Reshaping a minibinder against a putative GlcG protein

The surface we are covering belongs to a putative GlcG protein from Sphingomonadales. It takes in a helix with exposed isoleucines and charged side chains, a second helix that runs out into a loop, and a short stretch of strand and loop beside them. Our binder is a helical miniprotein of 65 residues. All the structures and binding effects here are computed, and it would take experiments to confirm them.

The target sequence is: MEVIKPRATITGAVAARMLARVYEQAEADGKAVFVSVVDGSGQLMGMLSHENAAPICRQISQDKAYTACVTGRRTALWRDYVLSCPEEERHLMLSQPRYIAAGGGSPIVVDGMVVGGIGVSGASQQDDEDLAELGVKVALGA

The starting binder is: MMTSEEMIRRIAELLVRAHEEGDEDALEEMRELFRSGELTFYQLKYAVEAAGSEAAHIADEVLAA

The two are predicted to dock like this:
């Protein structure tokens, strides 16, 4: 019986590139956002904040990154799933501290494995989604 | 009893009114709901996402009470 198991995760260098590129794009678009990156275990690797973004968006960006990582789904798709559930299950899901069923989170997937997540909050949900997907492209070398 | 979904929708509407119209009664209602525990921090986060980024600063005023 194995006591340990290796887990694939993104590197700090990649996380740093994702954060910088997404922040710069949002600023070029005139959007004030928080952007957060988590590793393959959902642990926060880093965050960048625009000084004009509402402080509550900090936690929301982290929750989006976490949700995308642990569900393996873009948080917009996770939202669609939550909304399709029976009322009692929806109530429980909407009460979970680290989960947020709102667009703007994207999983980082390499060879079918979720190795991290990125979350963006502070713009429209669609803008946040587009920025998060940009971060994934950066992570994958695009 | 108001469900989480109904609370989130109501708070999102109040966030927009407080932001766009300066509705002080809307802000105070949210503060009272938060103070009483009827509005949770987790519901407030969802309401911010529903209301839009321009109203998000109102949520910080609710938290800062």
């Amino acid at each position: 019986m194995e006591v340990i198991k290796p887990r694939a995760t993104i590197t700090g260098a990649v996380a740093a590139r994702m954060l910088a590129r997404v922040y710069e794009q949002a600023e070029a678009d005139g959007k004030a956002v928080f952007v957060s990156v988590v590793d393959g275990s959902g642990q926060l690797m880093g965050m960048l904040s625009h000084e004009n973004a509402a402080p509550i968006c900090r936690q929301i960006s982290q929750d989006k990154a976490y949700t995308a990582c642990v569900t393996g789904r873009r948080t917009a798709l996770w939202r669609d799933y939550v909304l399709s559930c029976p009322e009692e299950e929806r109530h429980l899901m909407l009460s979970q501290p680290r989960y947020i069923a709102a667009g703007g989170g994207s999983p980082i997937v390499v060879d079918g494995m979720v190795v991290g997540g990125i979350g963006v909050s502070g713009a429209s949900q669609q803008d946040d989604e587009d920025l998060a997907e940009l971060g994934v492209k950066v992570a994958l070398g695009a | 009893m108001m469900t989480s979904e109904e609370m989130i929708r109501r708070i999102a509407e109040l966030l927009v009114r407080a932001h766009e119209e300066g509705d002080e009664d809307a802000l105070e209602e949210m503060r009272e709901l938060f103070r009483s525990g009827e509005l949770t921090f987790y519901q407030l986060k969802y309401a911010v996402e529903a209301a839009g980024s321009e109203a998000a600063h109102i949520a910080d005023e609710v938290l800062a009470a």

In the starting model, the binder's third helix lays Phe41, Leu44, Lys45 and Val48 against target Ile56. From the same helix, Tyr42 and Tyr46 reach the target loop around Pro97 and Ile100, and Glu49 pairs with target Lys64. The fourth helix covers the region around target Pro55, while Glu5 in the first helix forms a salt bridge with target Arg90. Each step alters the running best, which for now is this design.

We begin with F41P and L63F together, and this binder is a weaker predicted hit than the running best. Phe41 lies against target Ile56 and Gln59, and Leu63, in the fourth helix, only grazes Ile56. The variant cannot be placed reliably on the target. Proline removes an aromatic face and can disturb a helix, but we cannot separate its effect from that of the added bulk at 63.

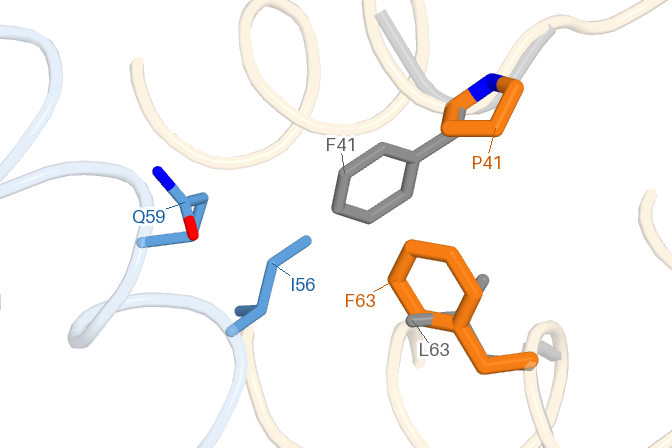
F41P and L63F are shown near target Ile56 and Gln59, with old side chains in gray, new ones in orange and target residues in blue. Dashes in these pictures mark polar contacts in a single prediction; the text counts only contacts that most of the models share.

With H57F, the predicted interaction is essentially unaffected. His57, in the fourth helix, hydrogen-bonds to the backbone of target Asn52 and rests on Ala54. Phenylalanine gives up that bond and lies across Ala53 and Ala54, so nonpolar contact may be making up for the polar one. We keep the histidine.

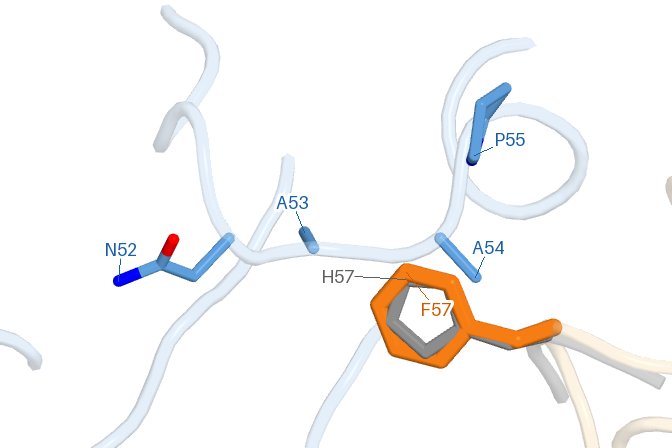
H57F is shown with target Asn52, Ala53, Ala54 and Pro55.

Next comes V48F, and computed affinity decreases relative to the running best. Val48 sits against target Ile56 and Ile60, and with phenylalanine there the model finds no dependable binding arrangement. The ring is hydrophobic too, so the likely trouble is its size.

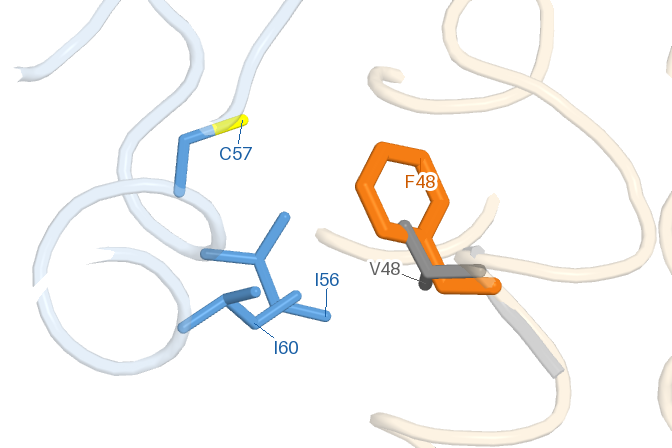
V48F is shown with target Ile56, Cys57 and Ile60.

The binder with A12S is predicted to be a comparable hit to the running best. This first-helix position makes no lasting contact with the target as either alanine or serine, so the new hydroxyl has no partner across the interface. Alanine stays.

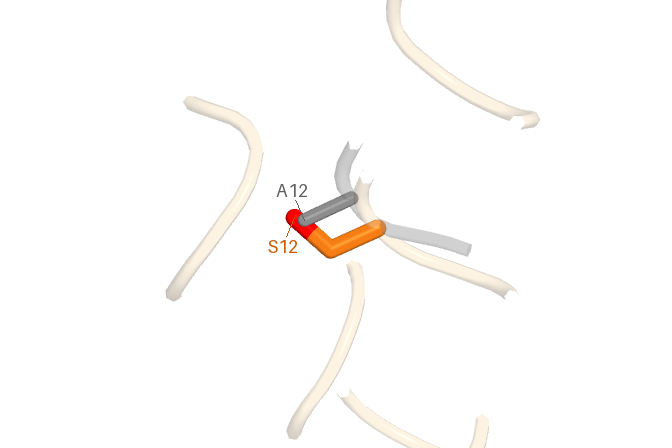
A12S is shown, with no target residue close enough to be drawn.

With Y46I, the modelled interaction benefits. The tyrosine touches target Leu94, Ile100 and Ala101 and hydrogen-bonds to the backbone of Tyr99 and Ala101. Isoleucine retains only the Ile100 contact, but binder Ile8, in the first helix, now reaches target Leu94. Perhaps the smaller side chain lets the binder settle more comfortably against this hydrophobic patch. Notice that a residue with many contacts can still be improved upon. Y46I joins the running best.

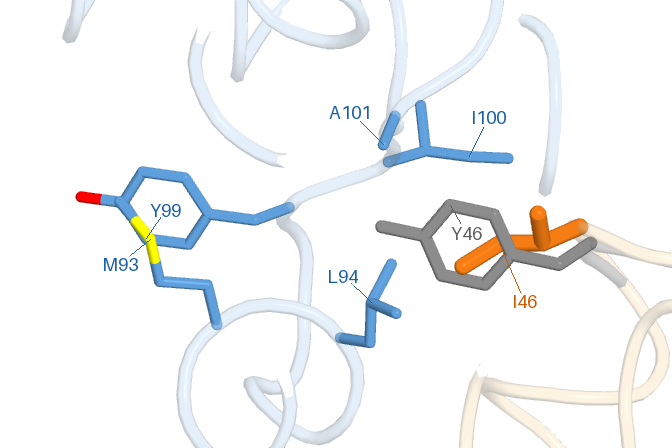
Y46I is shown with target Met93, Leu94, Tyr99, Ile100 and Ala101.

Now we pair I46F with A59E, and predicted affinity falls sharply. Ile46 meets target Ile100, Ala59 in the fourth helix meets target Ile56, and the variant has no trustworthy placement. One substitution restores a large ring at 46, and the other puts a charge against a hydrophobic side chain. Either could be responsible.

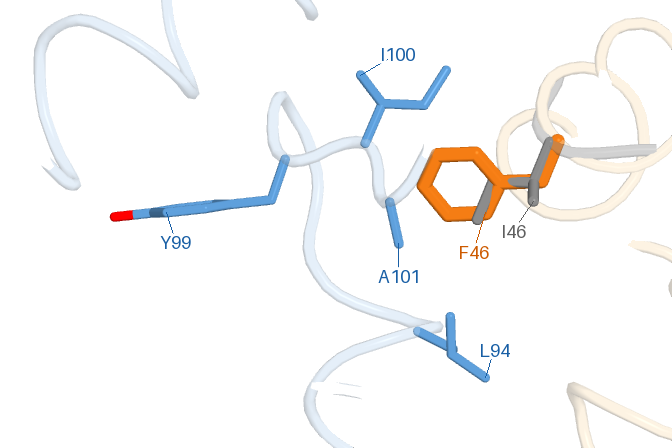
I46F is shown near target Leu94, Tyr99, Ile100 and Ala101, with the variant laid onto the earlier design's pose.

The binder with D60L is a much weaker hit in the prediction. Asp60 touches target Pro55 and Ile56 and hydrogen-bonds to the Ile56 backbone, near the start of a target helix. Backbone NH groups are often exposed in such places, and a carboxylate suits them. Leucine cannot accept that bond, which may be why no convincing complex emerges.

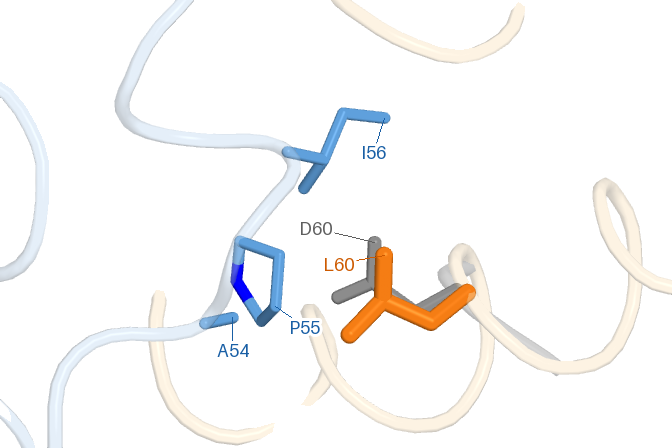
D60L is shown near target Ala54, Pro55 and Ile56, with the variant laid onto the earlier design's pose.

With Y42H, the predicted interaction benefits greatly. Tyr42 simply leans on target Pro97. Histidine keeps that contact, adds Arg98 and Ile100, and hydrogen-bonds to the backbone of Gln96 and Tyr99. Its smaller ring can both donate and accept hydrogen bonds, which seems well matched to a loop with available backbone groups. Although binder Asp60 no longer rests against target Ile56, Y42H is carried forward.

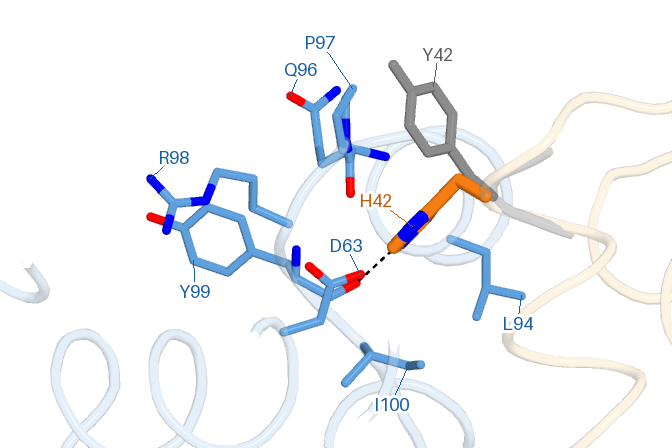
Y42H is shown with target Asp63, Leu94 and the loop from Gln96 to Ile100.

We turn to I8D, and computed affinity drops far below that of the running best. Ile8 makes a hydrophobic contact with target Leu94, and with aspartate the binder's position becomes uncertain. A charged group is probably a poor neighbor for that leucine, and it may also unsettle the binder's own core.

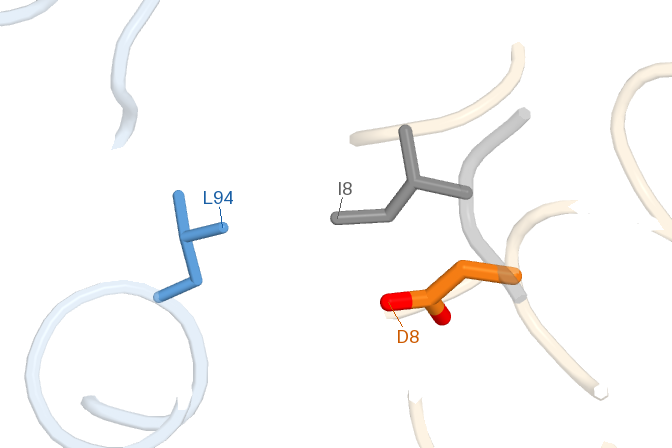
I8D is shown with target Leu94.

The binder with E49D is a weaker predicted hit. Glu49 lies along target Ile60, Lys64 and Ala102, forms a salt bridge with Lys64, and hydrogen-bonds to Ser121 and, through its own backbone, to Gln125. Aspartate keeps the salt bridge and also bonds to Gln125, but loses Ile60 and Ser121. Both acids sit near the like charge of target Asp128. Elsewhere, binder Ser4 loses its bond to target Ser95. With charge unchanged, glutamate's extra reach appears to be what matters.

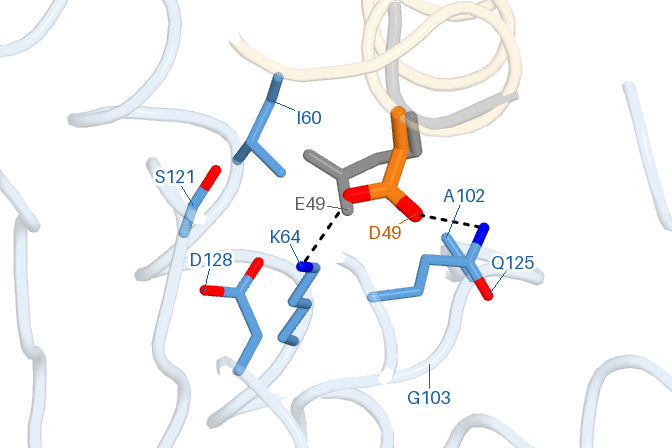
E49D is shown with target Ile60, Lys64, Ala102, Ser121, Gln125 and Asp128.

When H42I and V48Y go in together, the modelled interaction suffers badly, and no reliable complex is found. Isoleucine cannot make the histidine's hydrogen bonds to the target loop, and tyrosine brings a large ring to where valine meets target Ile56 and Ile60. Both are plausible causes, and this step does not distinguish them.

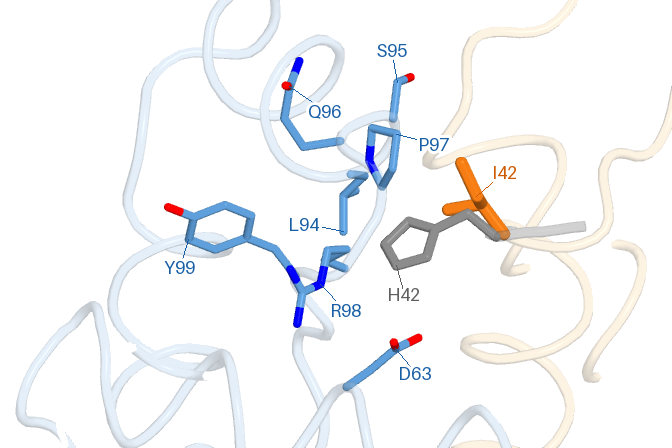
H42I is shown with target Asp63 and the stretch from Leu94 to Tyr99.

With I8F, predicted affinity decreases steeply. Phenylalanine still touches target Leu94, as isoleucine does, but the surroundings shift. Binder Ser4 loses target Leu94 and Ser95, and His42 loses Ile100, although Asp60 regains contact with Ile56. The ring may be nudging the binder off this side of the site, which suggests that shape counts here as well as hydrophobicity.

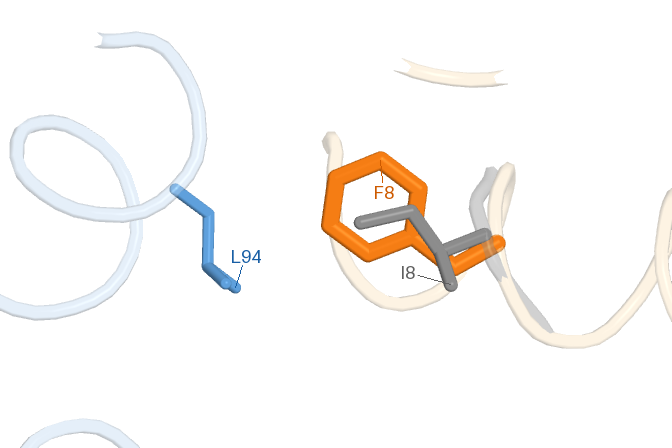
I8F is shown with target Leu94.

The binder with I46T is computed to be a weaker hit than the running best. Where isoleucine sits firmly against target Ile100, threonine only brushes Ile100 and Ala101. Binder Asp60 picks up target Ile56 again, without rescuing the result. Since isoleucine also outperforms tyrosine, this position seems to favor a medium-sized nonpolar side chain.

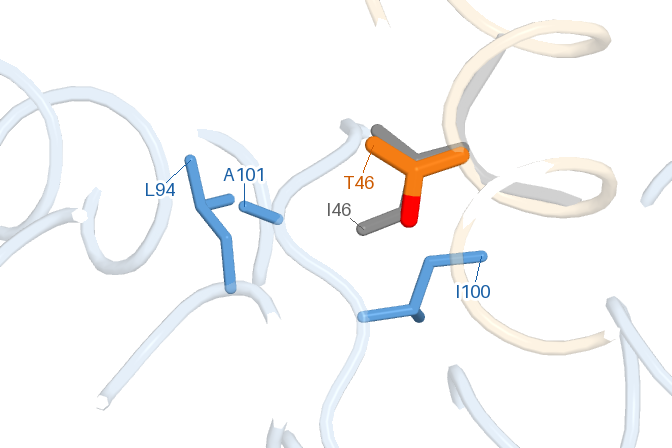
I46T is shown with target Leu94, Ile100 and Ala101.

With K45F and V48M combined, the predicted interaction suffers severely. Lys45 runs its hydrocarbon stem past target Ile56, Gln59 and Ile60 and ends in a salt bridge with Asp63. Phenylalanine cannot form that bridge, and methionine puts a longer chain in the valine's place beside Ile56 and Ile60. The variant has no well-defined bound position, and we cannot apportion the loss between the substitutions.

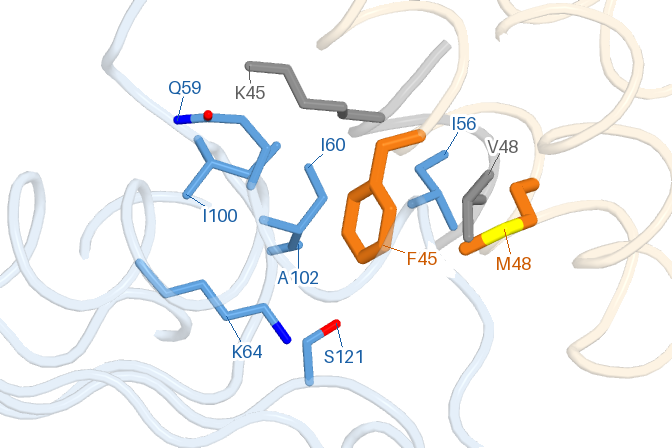
K45F and V48M are shown with nearby target residues, including Ile56, Gln59, Ile60 and Lys64.

Next is I8T, and modelled affinity is greatly decreased. Threonine is branched like isoleucine, but smaller and more polar, and it fails to hold the contact with target Leu94. Binder Ser4 also comes away from target His91 and Leu94. Taken with aspartate and phenylalanine, this suggests that seating the first helix takes both the right size and nonpolar character at position 8.

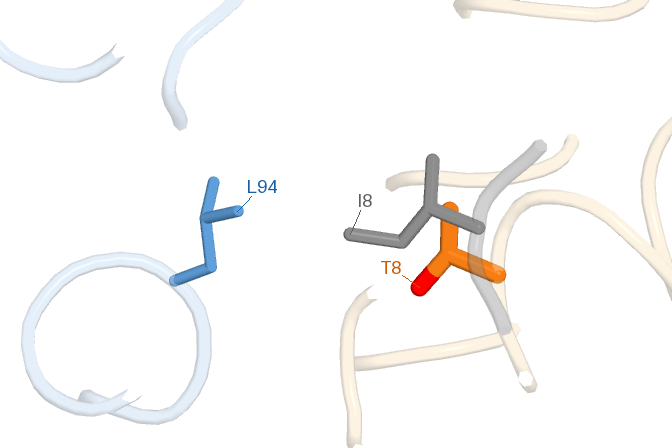
I8T is shown with target Leu94.

The binder with D60W is a far weaker predicted hit. Aspartate's contact with target Pro55 and its bond to the Ile56 backbone disappear, and tryptophan finds no steady partner. Across the interface, binder Ser4 loses contacts with target His91 and Ser95. As with leucine, a larger, more hydrophobic side chain seems unable to stand in for a small hydrogen-bond acceptor.

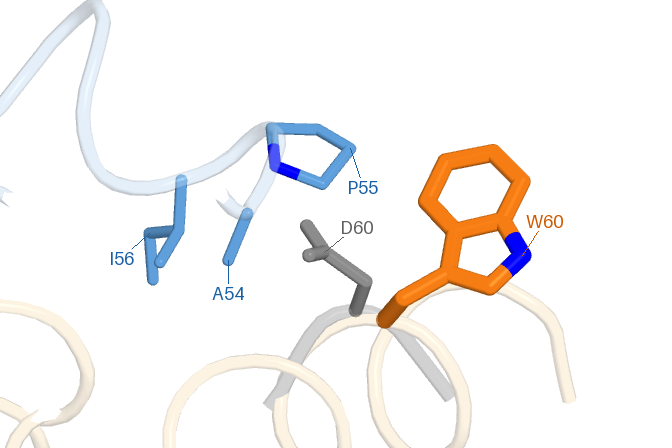
D60W is shown with target Ala54, Pro55 and Ile56.

With S4Y and A50M together, the computed interaction benefits. Ser4, in the first helix, hydrogen-bonds to target His91 and Ser95 and touches His91 and Leu94. Tyrosine trades those bonds for nonbonded contact across all three residues. Meanwhile, binder His42 gains a bond to the backbone of target Leu94 and touches Ser95, while letting go of Pro97 and Ile100. Position 50, in the third helix, only skims target Gln125 as either alanine or methionine. The contacts make the tyrosine a tempting explanation, but neither substitution is tested alone. Both enter the running best.

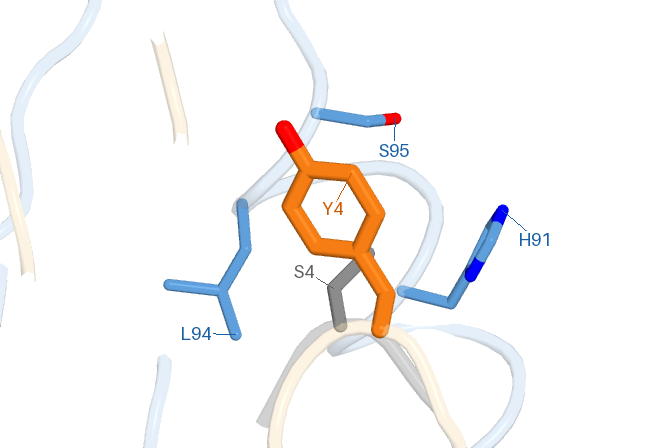
S4Y is shown with target His91, Leu94 and Ser95.

With V48A, predicted affinity decreases. Alanine still touches target Ile56 but no longer reaches Ile60. Binder Glu49 loses its backbone bond to target Gln125, while His42 regains Pro97. As phenylalanine also does worse here, valine looks about the right size to fill the space without crowding it.

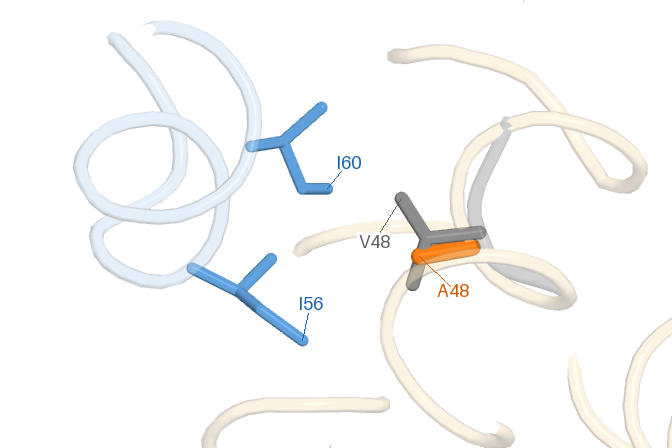
V48A is shown with target Ile56 and Ile60.

The binder with K45Y and H57F is predicted to be a weaker hit than the running best. Tyr45 keeps the contacts with target Ile56, Gln59 and Ile60 but forfeits the salt bridge to Asp63. Phe57 again exchanges the Asn52 backbone bond for contact with Ala53 and Ala54. Binder Leu63 gains target Ile56, but Phe41 loses Ile56 and Gln59, and Ile46 loses Ile100. Since H57F alone makes little difference in an earlier background, K45Y is the likelier cause.

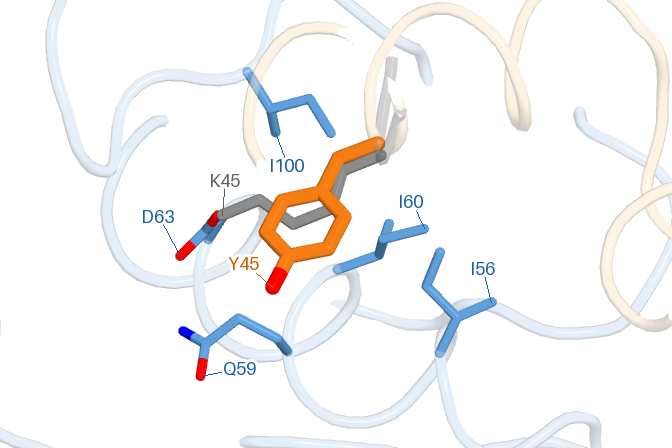
K45Y is shown with target Ile56, Gln59, Ile60, Asp63 and Ile100.

The best design overall therefore carries S4Y, Y42H, Y46I and A50M. It is predicted to bind far better than the starting design, and its interface is modelled with confidence.

Its sequence is: MMTYEEMIRRIAELLVRAHEEGDEDALEEMRELFRSGELTFHQLKIAVEMAGSEAAHIADEVLAA

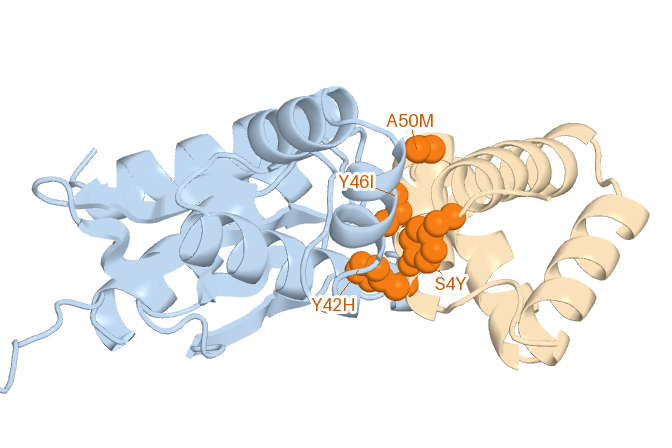
The whole final complex is shown with the target in pale blue, the binder in pale orange, and side chains that differ from the start as orange spheres.

So what does this target want? Around target Ile56 and Ile60, the predictions favor a closely fitted nonpolar surface, with valine at binder position 48 alongside Phe41, Leu44 and Ala59. They favor long charged side chains beside that patch, with Glu49 reaching target Lys64 and Ser121 and, less certainly, Lys45 pairing with Asp63. Near target Pro55 they prefer aspartate at 60, although its backbone hydrogen bond is not evident in the final model.

On the other side of the site, they favor histidine at 42 to bond with the target loop's backbone, and isoleucine at 46 against target Leu94 and Ile100. Isoleucine is also preferred at 8, even though it is not among the final model's direct contacts, so part of its role may be to support the binder's fold. Tyr4, covering target His91, Leu94 and Ser95, is favored as a pair with Met50. Position 57 tolerates phenylalanine, and position 12 tolerates serine.

The predictions argue against a ring or an alanine at 48, tyrosine or threonine at 46, a shorter acid at 49, bulky hydrophobes at 60, and charged, polar or aromatic replacements at 8. Above all, they favor side chains sized to their space, with polar groups placed where the target can answer them.